A nanobody against a DUF7736 domain-containing protein

We start with a nanobody that lays its CDR3 across a largely hydrophobic surface of its target, a DUF7736 domain-containing protein, while CDR1 and CDR2 gather around a nearby histidine.

Here is the target: MTREEAVKLAESKWYETQTAEEIVAFQLYEERLCMPFPLFHKAVEEALGRPVYTHEFAGVENLRQEFEAMRKGN

And here is the starting binder: EVQLAESGGGLVEPGGSLRLSCAASGRGFSEYYLGWGRQAPGKQRELVATIDPGGTEYYVDSVKGRFTISRDNAKNTVYLQMNSLKPEDTAVYYCNALRISGGLDMYNSWGQGTQVTVSS

This is the structural model for those sequences.
């Protein structure tokens, strides 16, 4: 999505009615941040069930892989 | 946004050493999480070493004690010293820069890569 679309979505506060898993299922697969990073970070930690270092967000492919594995194991 | 250019790759014998360099262009270098990822043929790219804006270093277990990341904010450069190299370290090595600013900004950039080959 465009930068303008991502900002507009973030302003809607769409994430306030979503579970951590629902947030991650959307935001982890978007190139552009559509929500405040601290809230995204917390949602990832909750969804993966572990602490996540900030630098791990450089390796989004690895976070996606871990998230997908968690979902299949449910 | 930042542009990254890696150098220093090559062919080396097992047990040898290489030093990779990554020159960054743009402003705000001191605010970046910097790192090195590697991608072996048929595998997914993995981060192997990172250094945060405060200088804290992180390494994956497979390279701990052998690889050292460092940054020189005056030269806008990040380095990876690779010692005791093994054939398993053979990969394309990519420089990474991650910046997370207030609000909605998250910038994640990767370089074009430099080949490291460890073979007798």
């Amino acid at each position: 999505m465009t930068r303008e679309e991502a900002v507009k979505l973030a302003e809607s506060k769409w994430y306030e009615t979503q579970t951590a898993e629902e947030i991650v299922a959307f935001q982890l697969y978007e190139e552009r941040l559509c929500m405040p990073f601290p809230l995204f970070h917390k949602a990832v930690e909750e969804a993966l069930g572990r602490p996540v270092y900030t630098h791990e967000f450089a390796g989004v492919e690895n976070l996606r892989q871990e998230f997908e594995a968690m979902r299949k194991g449910n | 946004e930042v542009q990254l250019a890696e150098s220093g790759g090559g062919l080396v014998e097992p047990g040898g050493s290489l030093r990779l360099s990554c020159a960054a262009s743009g402003r705000g270098f001191s605010e970046y999480y910097l790192g090195w990822g590697r991608q072996a043929p048929g595998k997914q790219r993995e981060l192997v070493a990172t250094i945060d804006p405060g200088g804290t270093e992180y390494y994956v277990d497979s390279v701990k004690g052998r690889f050292t990341i460092s940054r020189d904010n005056a030269k806008n450069t990040v380095y990876l010293q690779m010692n005791s190299l093994k054939p398993e370290d053979t990969a394309v090595y990519y420089c990474n820069a991650l910046r997370i600013s207030g609000g909605l900004d998250m910038y994640n950039s990767w370089g074009q890569g430099t080949q490291v080959t460890v073979s007798s």

Numbering runs sequentially along each chain, not by an antibody scheme. The binder's Y33, T50, Y58 and L98 surround the target's H55. In CDR3, I100, L104 and M106 cover the patch around the target's L33, M35 and F37, and N108 meets the target's A58.

All the structures and changes in binding here are computed; none is measured. Each step mutates the best design so far, the reference, and is compared with it. Mutated positions are always the binder's, and the residues they touch are the target's.

We begin with Y to H at position 33, Y to T at 58 and I to F at 100. Y33 touches the target's T54 and H55, Y58 touches Y53 and H55, and I100 touches F37. The short version: likely worse binding. F100 adds T54, but H33 keeps only H55, T58 has no steady partner, and the binder's M106 loses F37. Shrinking both tyrosines may cost more than the new ring provides.

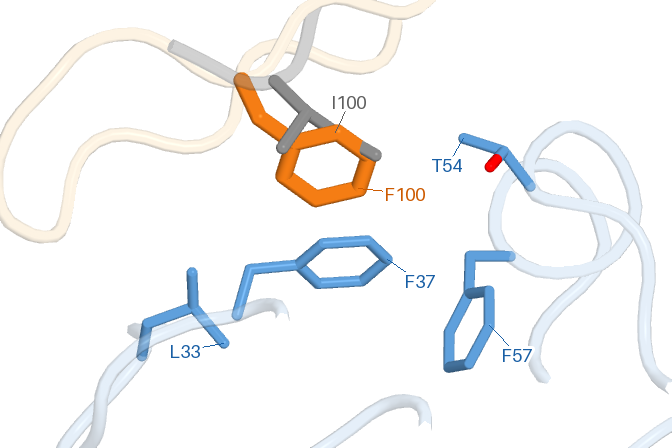
I to F at 100 near the target's F37 and T54, with the old side chain gray, the new one orange and target residues blue. Throughout, dashed lines are the polar contacts of just the one model drawn; the text counts only contacts that most of the models share.

Step two changes L to Y at position 104 and M to R at 106. The leucine rests on the target's V7, A10 and M35, the methionine on L33 and F37. This pair yields a predicted looser binder. Y104 trades V7 for P36, and R106 loses F37, although the binder's Q44 gains a hydrogen bond to N62. A charge probably suits this greasy patch poorly.

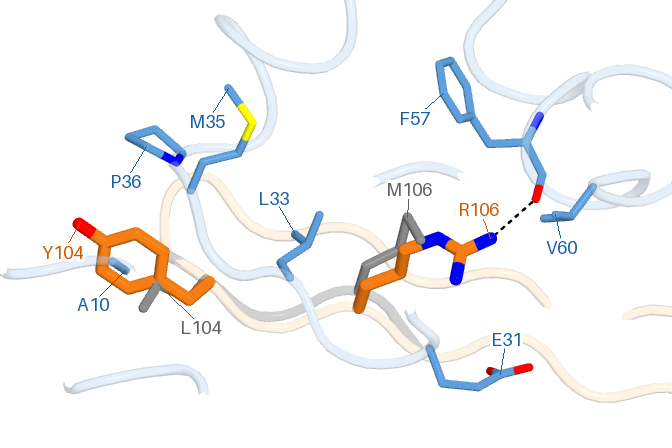
L to Y at 104 and M to R at 106, with the target's A10, L33, M35 and P36.

Next come Y to L at position 33, T to R at 50 and L to R at 98. All three original residues touch the target's H55, and L98 also lies against F57 and A58. These mutations make predicted binding much weaker. The binder cannot be placed reliably, perhaps because two long, charged arginines crowd the histidine.

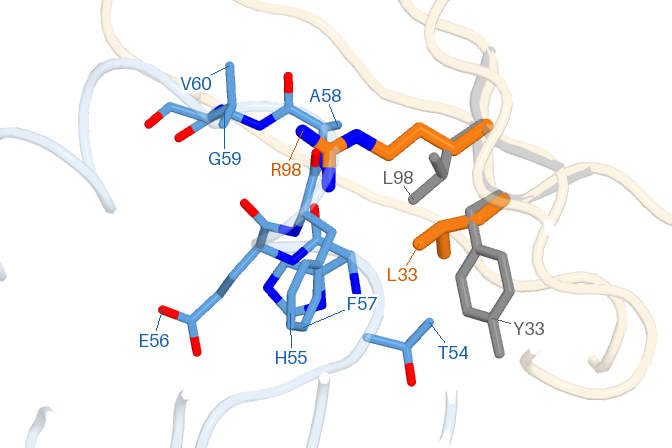
L to R at 98 and Y to L at 33, laid onto the earlier pose by the target's T54, H55 and F57.

Step four takes Y to E at position 58, L to M at 98 and D to G at 105. Y58 and L98 flank the target's H55, while D105 forms a salt bridge with R3. This leaves the modelled hold looser than the reference's. M98 adds T54, but E58 retains only Y53 and glycine cannot make the salt bridge; either loss could matter.

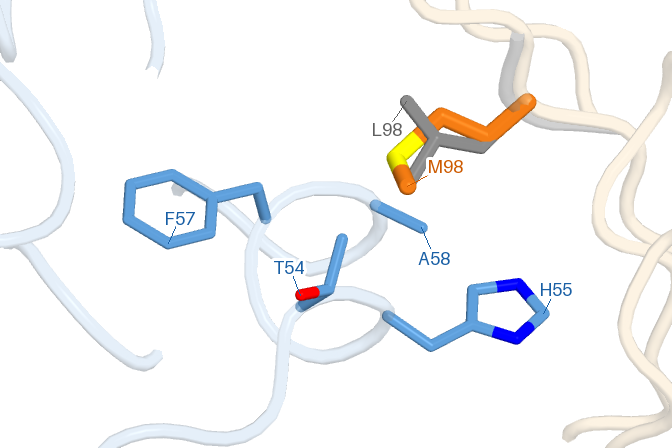
L to M at 98, with the target's T54, H55, F57 and A58.

Now consider N to F at position 96 and N to M at 108. N96 grazes the target's A58, and N108 hydrogen-bonds to that alanine's backbone. In short, likely much worse binding. No dependable pose emerges, though methionine's inability to donate that hydrogen bond is a plausible cause.

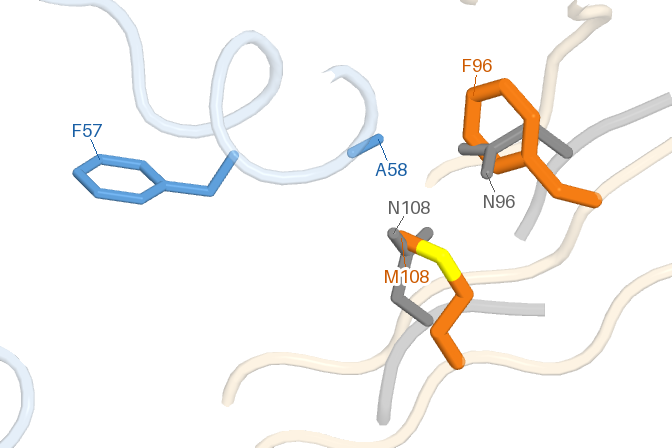
N to M at 108 and N to F at 96, beside the target's F57 and A58.

Step six changes N to D at position 96, I to V at 100 and N to P at 108, replacing both asparagines by the target's A58 and the isoleucine on F37. The set is predicted to yield a far looser binder. Its placement is uncertain, but proline also lacks the hydrogen-bond donor and may distort the loop.

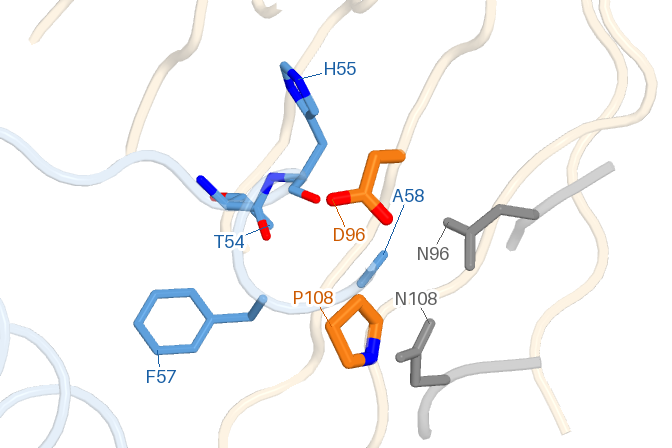
N to P at 108 and N to D at 96, near the target's H55, F57 and A58.

Step seven pairs I to L at position 100 with L to K at 104. I100 sits on the target's F37, and L104 on V7, A10 and M35. Together they make computed binding weaker. L100 keeps F37, and the binder's G103 gains a backbone hydrogen bond to it, but K104 merely brushes L33. Losing the hydrophobic contacts at 104 is the likely cost.

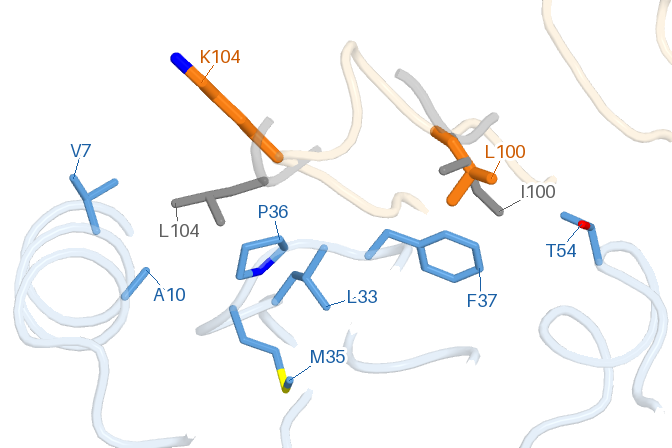
L to K at 104 and I to L at 100, with the target's V7, A10, M35 and F37.

L to K at position 104 returns in step eight, with N to I at 108, altering the contacts around the target's M35 and A58. This leaves the predicted hold far looser. There is no trustworthy pose to inspect, but giving up both a hydrophobic anchor and a hydrogen bond could explain it.

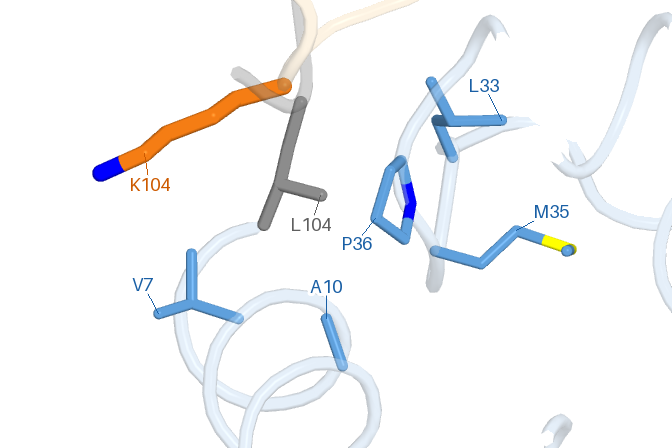
L to K at 104, beside the target's V7, A10 and M35.

Step nine brings Y to F at position 33, T to S at 50 and I to K at 100. Y33 and T50 meet the target's H55, and I100 meets F37. The short version: likely far worse binding. S50 keeps H55 and K100 reaches F37 and T54, but F33 loses H55 and the binder's Y58 loses Y53. Both the disturbed aromatic contacts and a charge beside F37 may contribute.

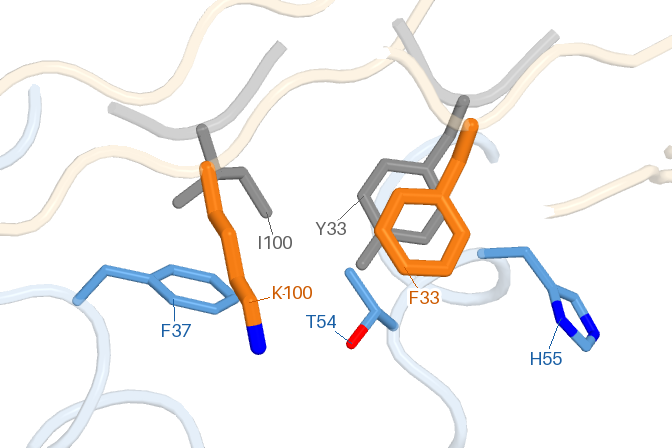
I to K at 100 and Y to F at 33, with the target's F37, T54 and H55.

Then we have I to L at position 100 and G to M at 103. I100 leans on the target's F37, while G103 skims P36 and F37. Applied to the reference, these yield a binder expected to be looser. L100 keeps F37, M103 makes only glancing contact, and the binder's Y58 loses Y53. The methionine seems to add bulk without useful packing.

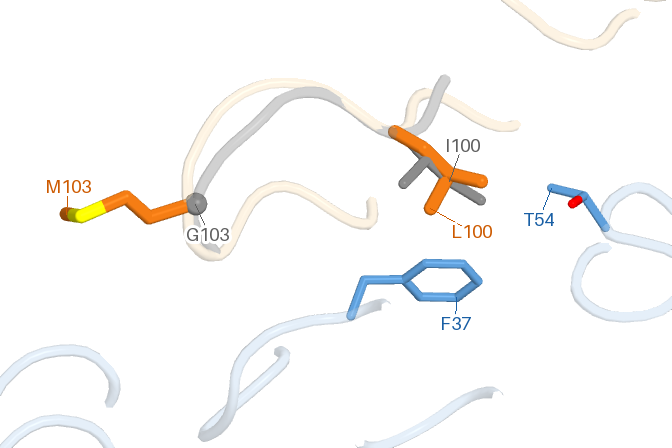
G to M at 103 and I to L at 100, near the target's F37 and T54.

Step eleven changes T to A at position 50, N to E at 96 and L to K at 98. T50 touches the target's H55, N96 grazes A58, and L98 covers H55, F57 and A58. This makes modelled binding much weaker. The complex has no settled arrangement; burying new charges near F57 and A58 is a possible reason.

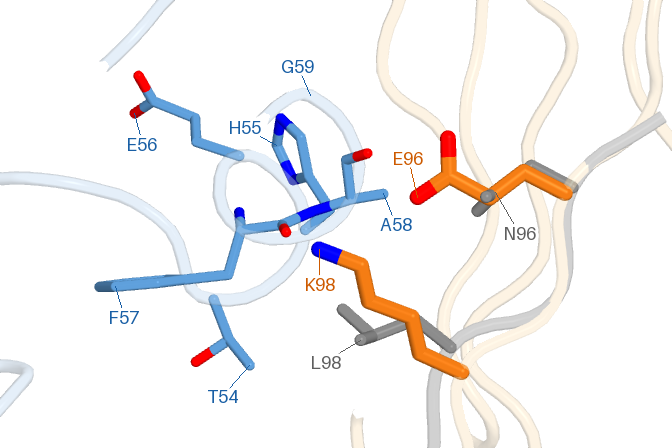
L to K at 98 and N to E at 96, laid onto the earlier pose by the target's H55, F57 and A58.

Step twelve combines T to K at position 56, L to F at 98 and G to D at 103. T56 has no steady partner, L98 covers the target's H55, F57 and A58, and G103 skims P36 and F37. This leaves the predicted hold tighter, and all three mutations enter the reference. F98 lies against T54, F57 and A58, while D103 rests on P36 and makes a backbone-to-backbone hydrogen bond with F37. K56 stays free. The binder's L47 gains contact with G59 and a backbone hydrogen bond to N62, though its L104 loses V7. A larger hydrophobic face and a better-seated loop may both help, but we cannot separate them.

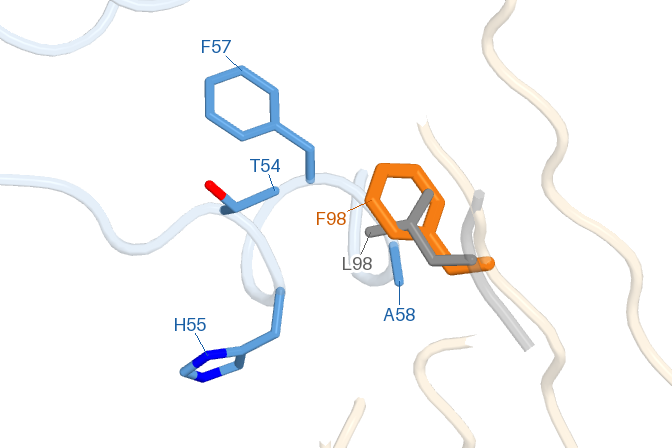
L to F at 98, with the target's T54, H55, F57 and A58.

Step thirteen takes I to L at position 100 and D to Y at 105. I100 touches the target's F37; D105, in this reference, only brushes L33. In short, likely better binding, and both mutations are carried forward. L100 keeps F37, Y105 grazes R3 and L33, and the binder's D103 gains P38. The loop may settle more snugly, but these contacts hardly explain the gain.

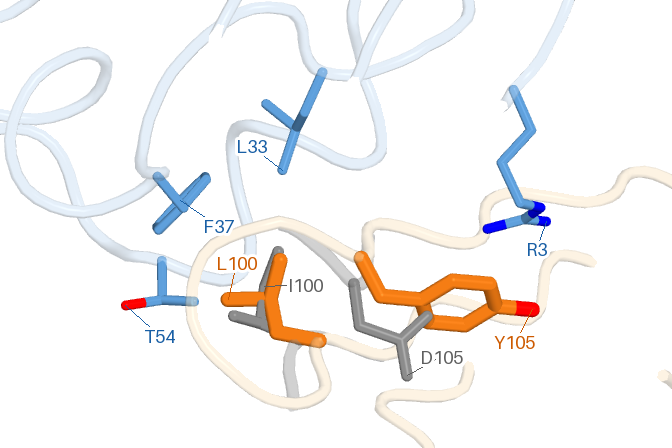
I to L at 100 and D to Y at 105, with the target's R3, L33 and F37.

Next are T to S at position 50, L to R at 100 and D to P at 103. T50 meets the target's H55, L100 meets F37, and D103 spans P36 to P38. These yield a predicted far looser binder. The H55 and F37 contacts survive, as does the backbone hydrogen bond, but P103 loses P38 and the binder's L104 loses P36. A charge beside F37 or a stiffened loop could be responsible.

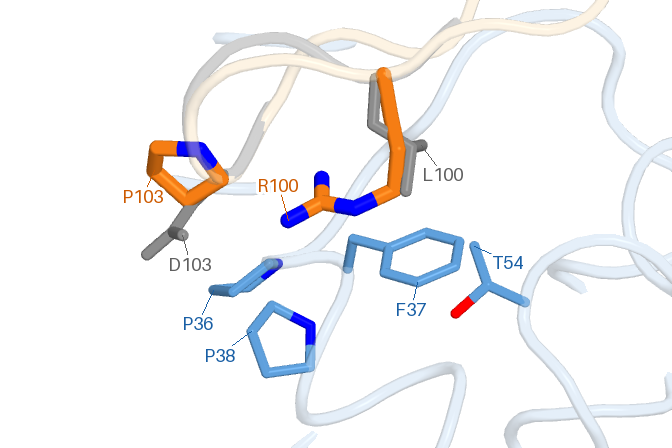
D to P at 103 and L to R at 100, beside the target's P36, F37 and P38.

Step fifteen changes Y to F at position 58, L to Y at 100 and L to M at 104. Y58 touches the target's Y53 and H55, L100 touches F37, and L104 touches A10, M35 and P36. This makes expected binding much weaker. F58 keeps its partners, Y100 adds T54, M104 swaps P36 for C34, and the binder's D103 loses P38. Such modest shifts leave the size of the drop unexplained.

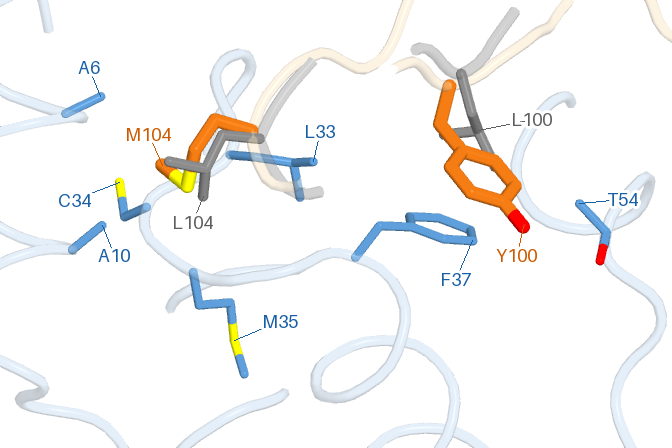
L to M at 104 and L to Y at 100, with the target's A10, C34, M35 and F37.

Now take Y to H at position 33 and Y to T at 105. Y33 lies on the target's T54 and H55, and Y105 grazes R3 and L33. The pair leaves the computed hold looser. H33 keeps only T54, T105 just brushes L33, and the binder's L47 loses G59. As in step one, histidine seems unable to span both of Y33's partners.

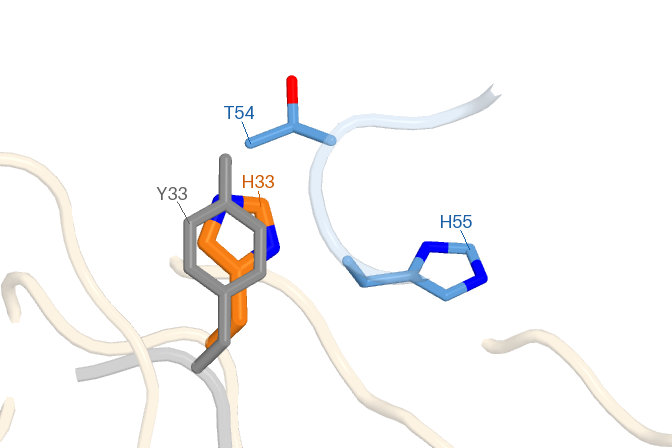
Y to H at 33, beside the target's T54 and H55.

Step seventeen pairs D to G at position 103 with L to F at 104. D103 rests on the target's P36 and P38, and L104 on A10, M35 and P36. The short version: likely worse binding. G103 keeps the backbone hydrogen bond but loses both prolines, and F104 only skims L33, suggesting that the ring fits the leucine's site poorly.

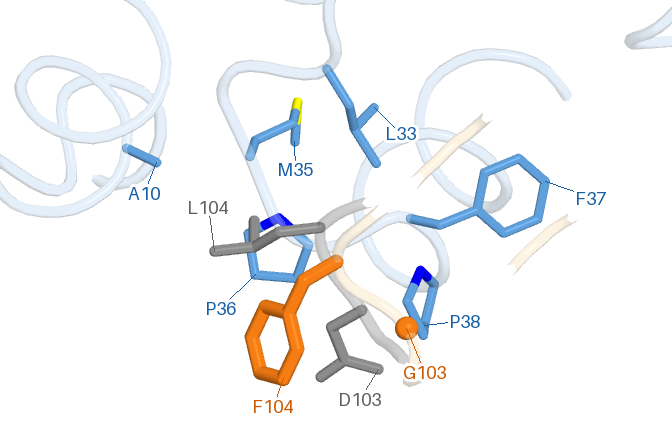
D to G at 103 and L to F at 104, with the target's A10, M35, P36 and P38.

The best design is therefore the one from step thirteen, carrying K56, F98, L100, D103 and Y105. It is predicted to bind far better than the start, with a confidently modelled interface.

Its sequence is: EVQLAESGGGLVEPGGSLRLSCAASGRGFSEYYLGWGRQAPGKQRELVATIDPGGKEYYVDSVKGRFTISRDNAKNTVYLQMNSLKPEDTAVYYCNAFRLSGDLYMYNSWGQGTQVTVSS

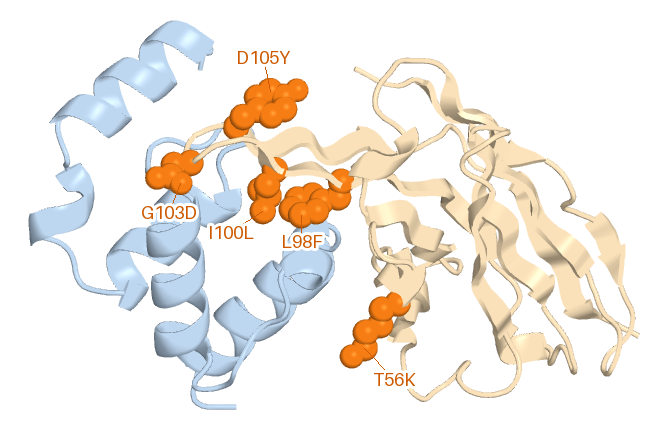
The whole final complex, target pale blue and binder pale orange, with side chains that differ from the start as orange spheres.

So what does this target want? Since mutations always come in groups, the preference at each position is an inference. The predictions favor a hydrophobic CDR3 face: F98 on the target's F57 and A58, L100 on F37, L104 on A10, M35 and P36, and M106 on L33 and F37. They also favor the binder's Y33, T50 and Y58 around the target's H55, D103 lying along the prolines and bonding backbone to backbone with F37, and N108 bonding to the backbone of A58. From the binder's framework, L47 covers A58 and G59, and R45 forms a salt bridge with E61. They disfavor designs that put positive charge at 98, 100, 104 or 106, place aromatic rings at 100 or 104, trim the tyrosines at 33 and 58, or remove the hydrogen-bonding amide at 108.